Biochemist: The target is a UmuC domain-containing protein from Verrucomicrobiota.

Target sequence: MFATIYLPNFYLQAATRHQPELRAKPVGLIEEQQRKPVIVQLNEPAEKAGIRKGMTPSQALARSLRVVIKTRAQMQEKSIQEILIHHAFTLSPFVEATAPGICTVQFTDDRNLSEKVSRVIQQLAECEIAAQAAIAPTPDTSFLAANLARPLLQIENAKDFLVPLPIETLAIAGGGE

Starting minibinder: GIEEVEEKFKKLFKRFADVMVEREKKYLEGKGESMESDMEALKGLKYEYKQLKKEYDRLKAEQ

The two are predicted to dock like this:
Amino acid sequence: MFATIYLPNFYLQAATRHQPELRAKPVGLIEEQQRKPVIVQLNEPAEKAGIRKGMTPSQALARSLRVVIKTRAQMQEKSIQEILIHHAFTLSPFVEATAPGICTVQFTDDRNLSEKVSRVIQQLAECEIAAQAAIAPTPDTSFLAANLARPLLQIENAKDFLVPLPIETLAIAGGGE
Amino acid sequence: GIEEVEEKFKKLFKRFADVMVEREKKYLEGKGESMESDMEALKGLKYEYKQLKKEYDRLKAEQ
Repeated sequence: MFATIYLPNFYLQAATRHQPELRAKPVGLIEEQQRKPVIVQLNEPAEKAGIRKGMTPSQALARSLRVVIKTRAQMQEKSIQEILIHHAFTLSPFVEATAPGICTVQFTDDRNLSEKVSRVIQQLAECEIAAQAAIAPTPDTSFLAANLARPLLQIENAKDFLVPLPIETLAIAGGGE
Repeated sequence: GIEEVEEKFKKLFKRFADVMVEREKKYLEGKGESMESDMEALKGLKYEYKQLKKEYDRLKAEQ
């Protein structure tokens, strides 16, 4: 059995981790190194205000004058990634960091998987890191399902999981942006 | 048209689902790939999705 642990909006989480006052405000994240920076990640208040990925900061301000624009916090990203990997190793010696804010484990003991993974999600939350995860018979299914989990999914078989999913799910399937 | 692109998305998703089900079957039979194995079988499907998404977005912008 496999589990994938996914940190949604990884860059945004890192950029706002030490600013809990931003939780209720519309926030968008840009990468300043781009020639024309656009929002690449945003929180739920920003989505509710009509802000979308791909908007410029000016377009986002046109949707909400209260929007806070953040940039990448590379040192926090490294710190959170190390915390993620550390907690993943409590589940199994077989850990693979598949992308920033994503890691997959292969269990050696398939007992109490939901309880073990739920505990890791809780431990990450105690570190101010929001996580979601999925348990599945393959790494592929666990990776896809982790993106959809709220906060945990246990998948018994790929067929029953995949049949009701929208086509847009394919954007997730390749693992990377 | 946009309906033709949507039909291509449906076919692509079916191919994706078939690959995922076959990989699961191999894992349950003890013939599965290791976690370090390349997800090569899915790379082509991801590329096709990206091309269809560009076409879809172009057609939506024209409406």

All the structures and binding effects discussed here come from computation rather than measurement.

What does E24D/E36D do in the first round?

Structural biologist: It is predicted to be harmful, so the starting design stays. Binder positions 24, in helix 1, and 36, in helix 2, each keep their negative charge on a shorter side chain. Neither design can be placed reliably on the target, so contacts cannot explain the difference.

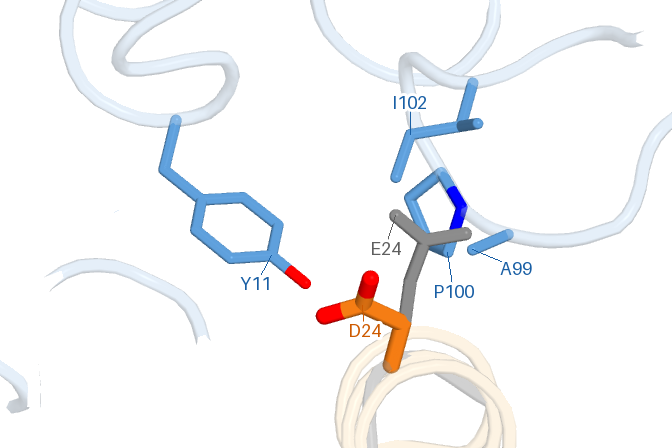
E24D with the old binder overlaid on the new pose, showing the old side chain in gray, the new in orange, and target Y11, A99, P100 and I102 in blue. These views use one predicted model apiece and draw its polar contacts as dashes; the discussion ignores those that don't recur across predictions.

Biochemist: What about D38L/K50F, both in helix 2?

Structural biologist: The modelled interface improves, and this becomes the best design so far. The binder now has a defined pose, with L38 against target D140 and F143, and F50 against target A171. Replacing charges with hydrophobic groups probably makes this face easier to bury, though neither mutation can be credited separately.

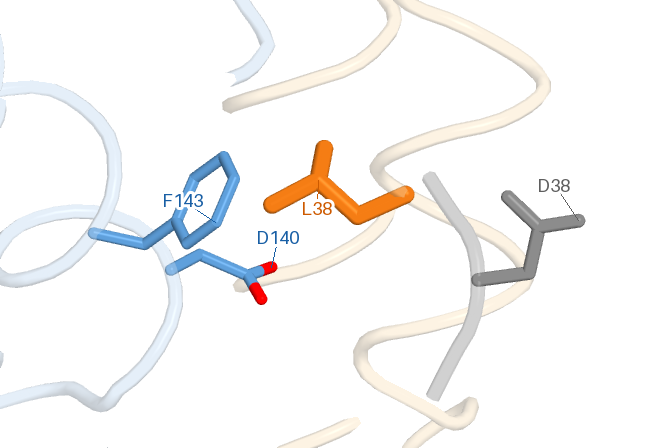
D38L near target D140 and F143, with the old binder overlaid on the new pose.

Biochemist: With those carried forward, how does M20Y/Y27L in helix 1 fare?

Structural biologist: It is predicted to destabilize the complex severely. Binder M20 lies against target D140, L144 and L162, and binder Y27 against target F2, T138 and P139, but the variant has no dependable placement. Tyrosine may crowd the space that flexible methionine fills, or leucine may be a poor substitute for a broad ring.

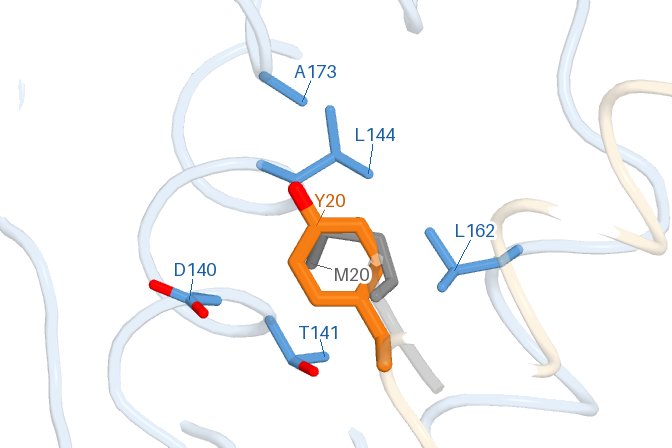
M20Y among target D140, T141, L144, L162 and A173.

Biochemist: And F13K/M39K, which puts a lysine in each helix?

Structural biologist: The pair is predicted to be harmless but no real gain, so it is not kept. Binder position 13 retains target I167 and loses L165, while position 39 trades target A99 and F143 for E177. The pose shifts: binder F16 moves from target L144 and L162 to T169 and A173, and binder L12 reaches target I167. Gains and losses may cancel.

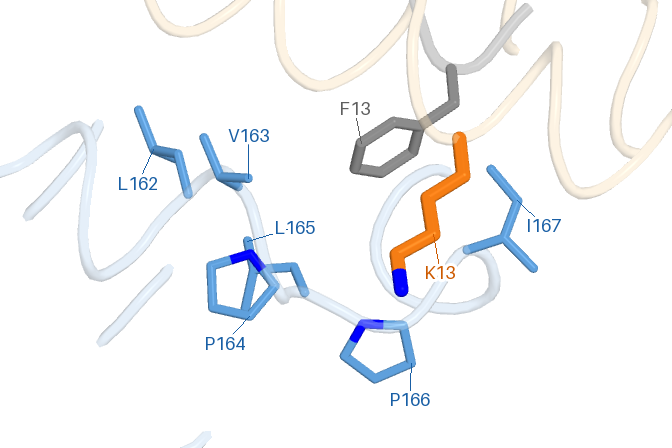
F13K beside the target stretch from L162 to I167.

Biochemist: What happens with E24L/F50Y?

Structural biologist: The modelled interface deteriorates sharply. In the best design so far, E24 touches target T138 and F50 touches target A171; after the mutations, the pose is uncertain. Position 24 may need its polar end, or the added hydroxyl at 50 may be costly to bury against alanine.

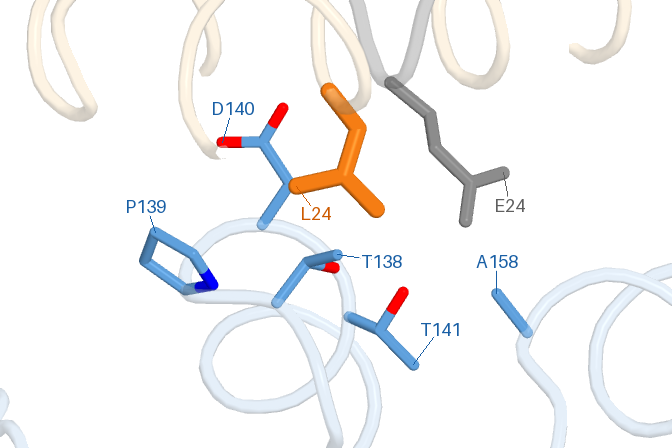
E24L near target T138, P139, D140, T141 and A158, with the variant overlaid on the earlier pose.

Biochemist: How about reversing a charge in helix 1 with R23D?

Structural biologist: That is predicted to be very harmful. Binder R23 forms a salt bridge with target D140, and with aspartate there the binder finds no convincing pose. Placing one carboxylate near another plausibly turns attraction into repulsion.

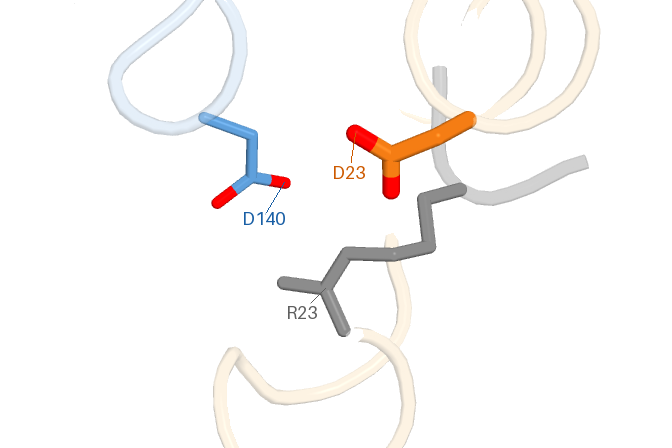
R23D beside target D140.

Biochemist: What does L12Q/R23M do in the same helix?

Structural biologist: It is predicted to destabilize the complex greatly, leaving the binder's placement unresolved. Glutamine puts a polar amide where binder L12 meets target L170, and methionine cannot make the salt bridge to target D140. This round cannot tell those effects apart.

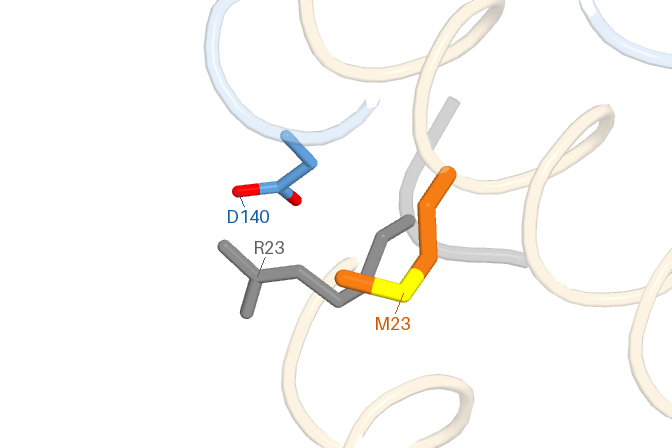
R23M next to target D140.

Biochemist: And L12F/M35K, one mutation in each helix?

Structural biologist: The modelled interface deteriorates badly, and no clear pose remains. Binder M35 normally rests on target T98, P139, D140 and F143, a partly nonpolar patch where lysine's charge may be hard to bury despite the nearby acid. Phenylalanine at binder position 12 could also be too bulky against target L170.

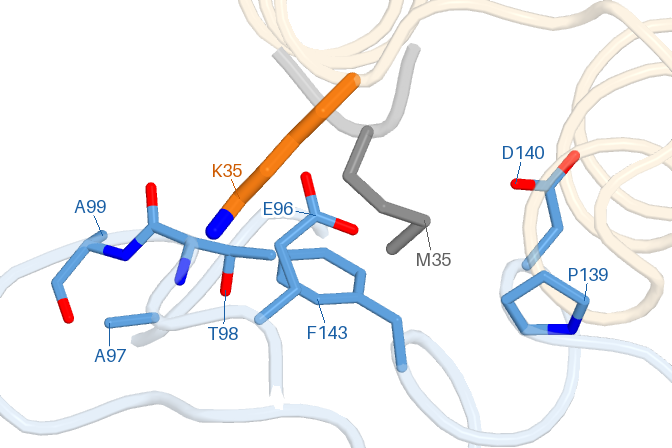
M35K near target E96, T98, P139, D140 and F143, with the variant overlaid on the earlier pose.

Biochemist: Where does Y27F/L38R come out?

Structural biologist: It is predicted to be harmful. Binder F27 keeps target F2 and T138 but loses P139. Binder R38 only grazes target D140 and lacks leucine's contact with target F143, which binder M35 and M39 also lose. Helix 2 coming away from that ring is a plausible cause, though either mutation could contribute.

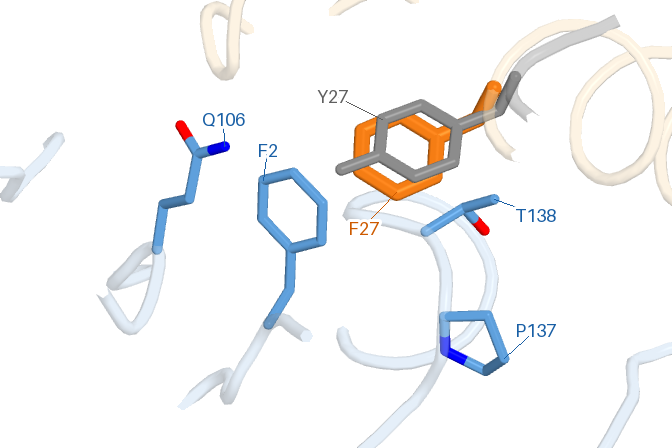
Y27F near target F2, Q106, P137 and T138, with the old binder overlaid on the new pose.

Biochemist: What is the effect of F16Y/E24L in helix 1?

Structural biologist: The pair is predicted to be strongly destabilizing, with no trustworthy pose. Binder F16 sits among target L144, L162 and L170, whose side chains offer a tyrosine hydroxyl no hydrogen-bond partner. But E24L, beside target T138, also appears in an earlier unfavorable pair, so the hydroxyl cannot take all the blame.

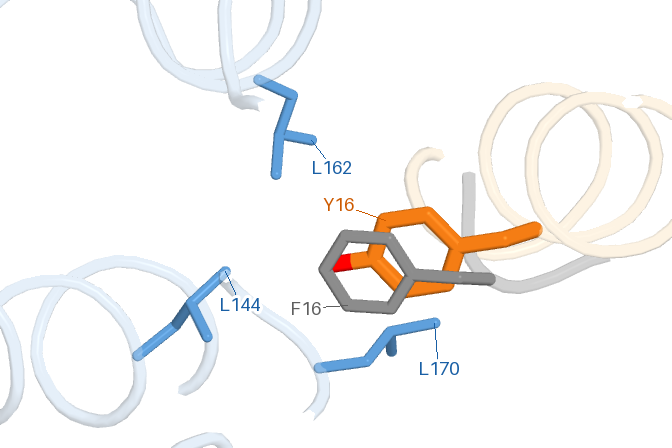
F16Y among target L144, L162 and L170, with the variant overlaid on the earlier pose.

Biochemist: And L12E by itself?

Structural biologist: It is predicted to be highly harmful. The leucine-to-leucine contact between binder L12 and target L170 gives way to an uncertain pose. Since this is a single mutation, it suggests that this nonpolar spot tolerates a carboxylate poorly, probably because the charge must shed water to fit.

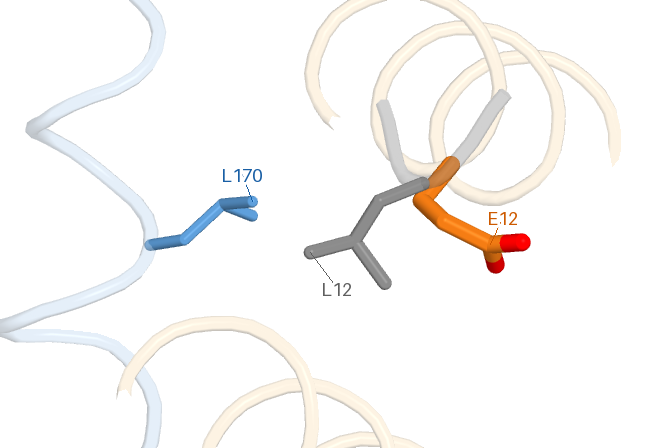
L12E beside target L170.

Biochemist: How does L12V/E24K compare with the best design so far?

Structural biologist: The modelled interface deteriorates steeply, and the binder no longer settles in a reliable position. Valine is shorter than leucine and less suited to a helix, so it may fall short of target L170. Lysine meanwhile reverses the charge beside target T138. Either could matter.

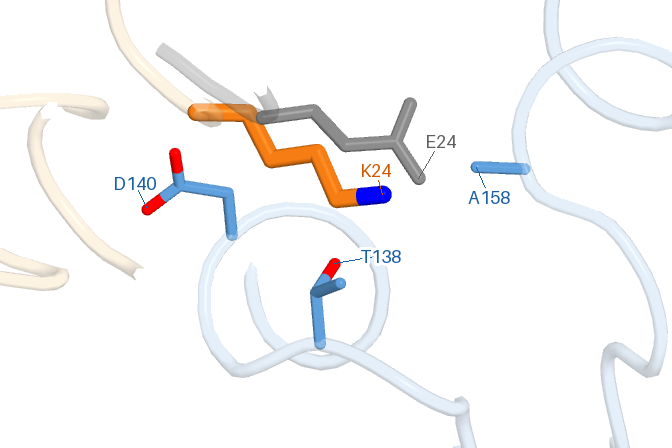
E24K near target T138, D140 and A158, with the variant overlaid on the earlier pose.

Biochemist: What about R23I alone?

Structural biologist: It is predicted to be harmless, and without a gain R23 stays. Isoleucine gives up the salt bridge to target D140 and touches target T138 instead. Binder F16, M20 and E24 pick up target A173, T141 and P137, respectively, while binder M35 loses target T98, P139 and F143. So the salt bridge seems replaceable, and the trouble with aspartate is probably more than a missing arginine.

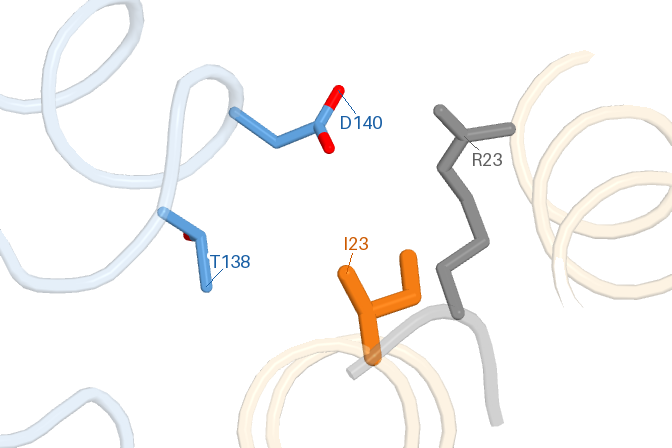
R23I beside target T138 and D140.

Biochemist: What comes of F13V/L42F?

Structural biologist: It is predicted to destabilize the complex severely, and the pose becomes unclear. Binder F13 contacts target L165 and I167, while L42, in helix 2, contacts target F143 and A173. A ring at 42 may overfill that space, or beta-branched valine may unsettle helix 1.

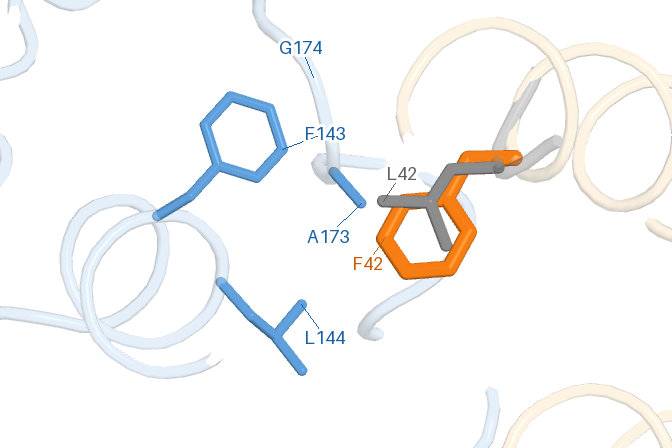
L42F among target F143, L144, A173 and G174.

Biochemist: And F13K, this time without M39K?

Structural biologist: The modelled interface improves greatly, so F13K joins D38L/K50F in the best design so far. Lysine keeps the contact with target I167, presumably through its hydrocarbon stem, and gives up target L165. Binder F16 gains target L165 and T169 while losing L162, and binder L12 gains target I167. Repacking may help, although the contacts do not fully explain so large a gain. The comparison also suggests that M39K cancels this benefit in the earlier pair.

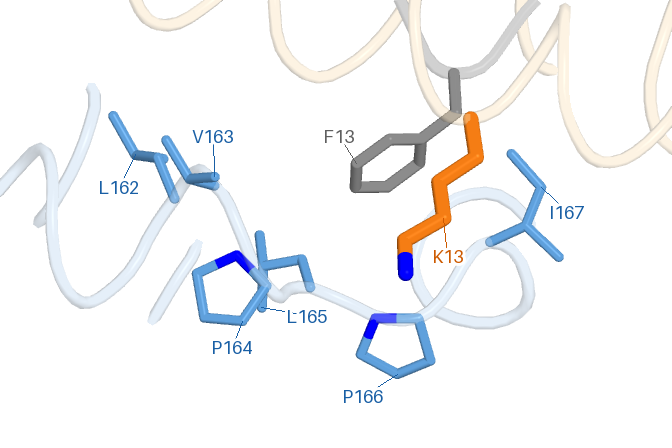
F13K alongside target L162, V163, P164, L165, P166 and I167.

Biochemist: From that design, what does K13W do?

Structural biologist: It is predicted to be harmful, so lysine stays. Tryptophan spreads beyond target I167 to L165, P166 and T169, but binder L12 loses target I167, and binder F16 loses target L165 and T169. Like phenylalanine, a large ring here seems to take surface that its neighbors could use.

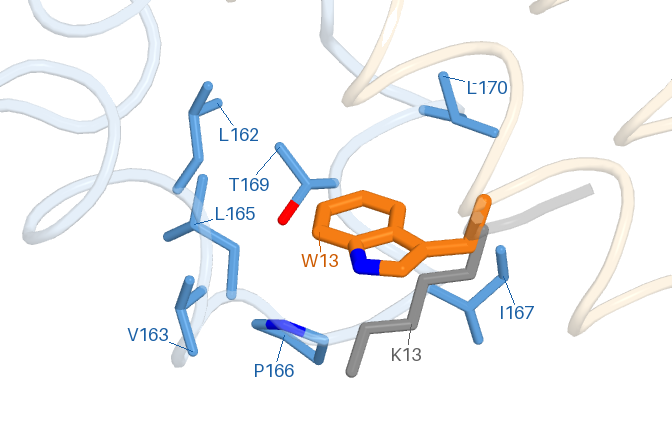
K13W near target L165, P166, I167 and T169.

Biochemist: How does F9Y/L38K fare?

Structural biologist: The modelled interface deteriorates drastically, with no credible placement left. Binder F9, in helix 1, leans on target I167, and binder L38 on target D140 and F143. Both mutations add polarity at hydrophobic contacts. The lysine echoes the earlier arginine at 38, though neither is tested alone.

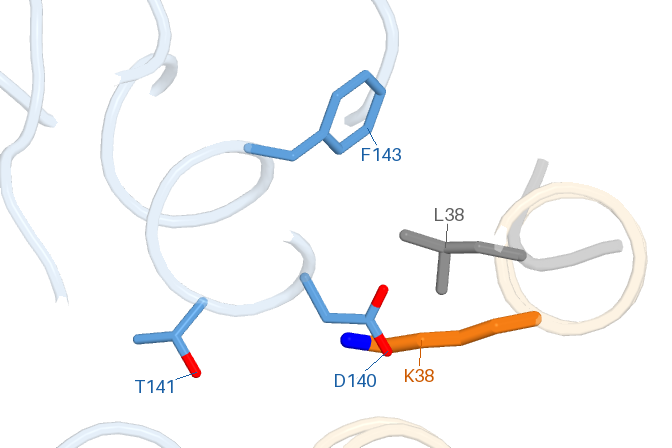
L38K near target D140, T141 and F143, with the variant overlaid on the earlier pose.

Biochemist: What about R23M/F50D?

Structural biologist: That is predicted to be very harmful, and the pose is again unresolved. The binder gives up its salt bridge to target D140 and replaces the ring against target A171 with a carboxylate. The tolerance for R23I makes F50D the likelier cause, but that comparison involves a different side chain and an earlier design.

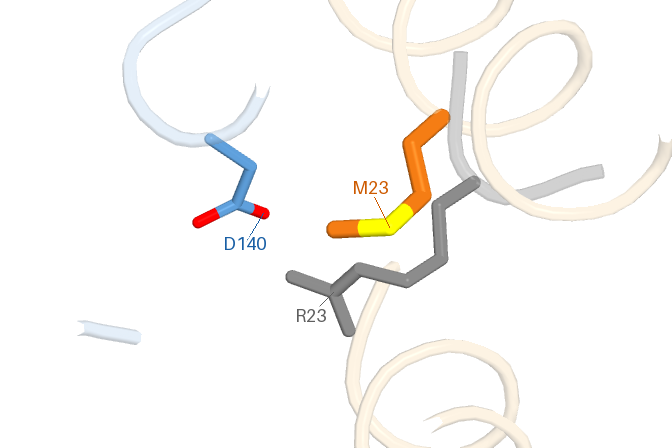
R23M near target D140.

Biochemist: And A17I/L45F, in helices 1 and 2?

Structural biologist: The pair is predicted to stabilize the complex, and both are kept. Binder A17 hardly reaches target L162 and V163, whereas isoleucine nestles against them. Binder F45 only brushes target L170, where leucine makes fuller contact. Binder K13 gains hydrogen bonds to the backbone of target V163 and L165, and binder F16 returns to target L162, leaving L165 and T169. Better filling at 17 is a plausible reason, but it is not isolated.

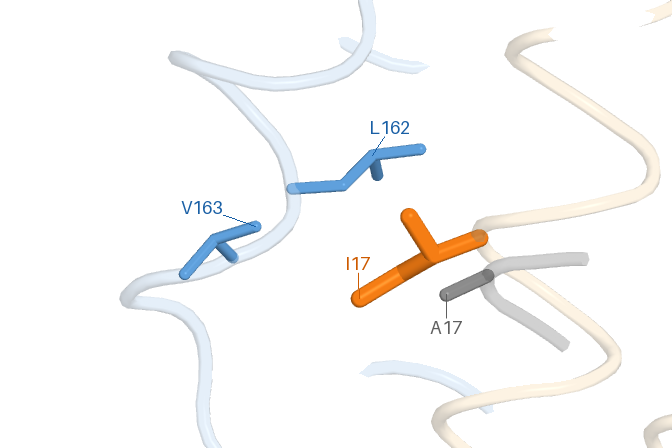
A17I beside target L162 and V163.

Biochemist: Which design is best overall?

Structural biologist: The one carrying F13K/A17I/D38L/L45F/K50F. Its interface is confidently predicted, and the modelled improvement over the start is large.

Its sequence is: GIEEVEEKFKKLKKRFIDVMVEREKKYLEGKGESMESLMEALKGFKYEYFQLKKEYDRLKAEQ

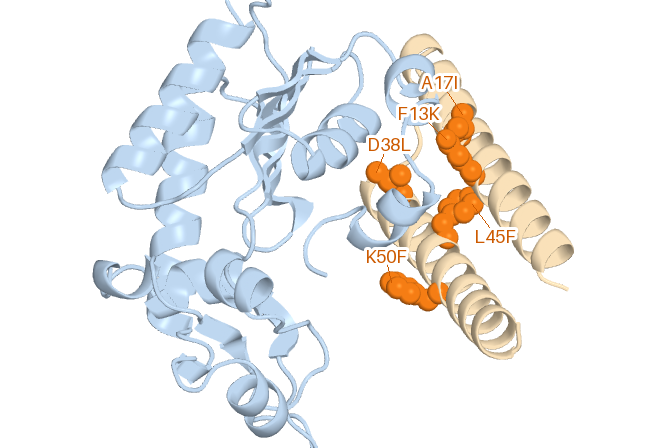
The whole final complex, with the target in pale blue, the binder in pale orange and the side chains that differ from the start as orange spheres.

Biochemist: So what does this target want from a binder?

Structural biologist: The predictions favor two helices with a mostly hydrophobic, closely fitted face. On helix 1, binder F9, L12, F16, I17 and M20 cover target L144, L162, V163, I167 and L170, while the ring of binder Y27 lies on target F2, T138 and P139. On helix 2, the leucines and methionines at 35, 38, 39 and 42 gather around target F143, and the aromatic binder residues Y49 and F50 cover target A171.

They also favor a few well-placed polar groups. Lysine does better than phenylalanine or tryptophan at binder position 13, where it can both rest on target I167 and hydrogen-bond to the target backbone. Binder E24 hydrogen-bonds to the backbone of target A158, and every pair that replaces it fares worse. Binder position 23 accepts arginine, paired with target D140, or isoleucine, against target T138.

The clearest things to avoid are acids at binder positions 12 and 23, a large ring at 13 and lysine at 39. Less certainly, since the evidence comes from paired mutations, the predictions disfavor charges at 35, 38 and 50, added hydroxyls at 9, 16 and 50, and aromatic bulk at 12, 20 and 42.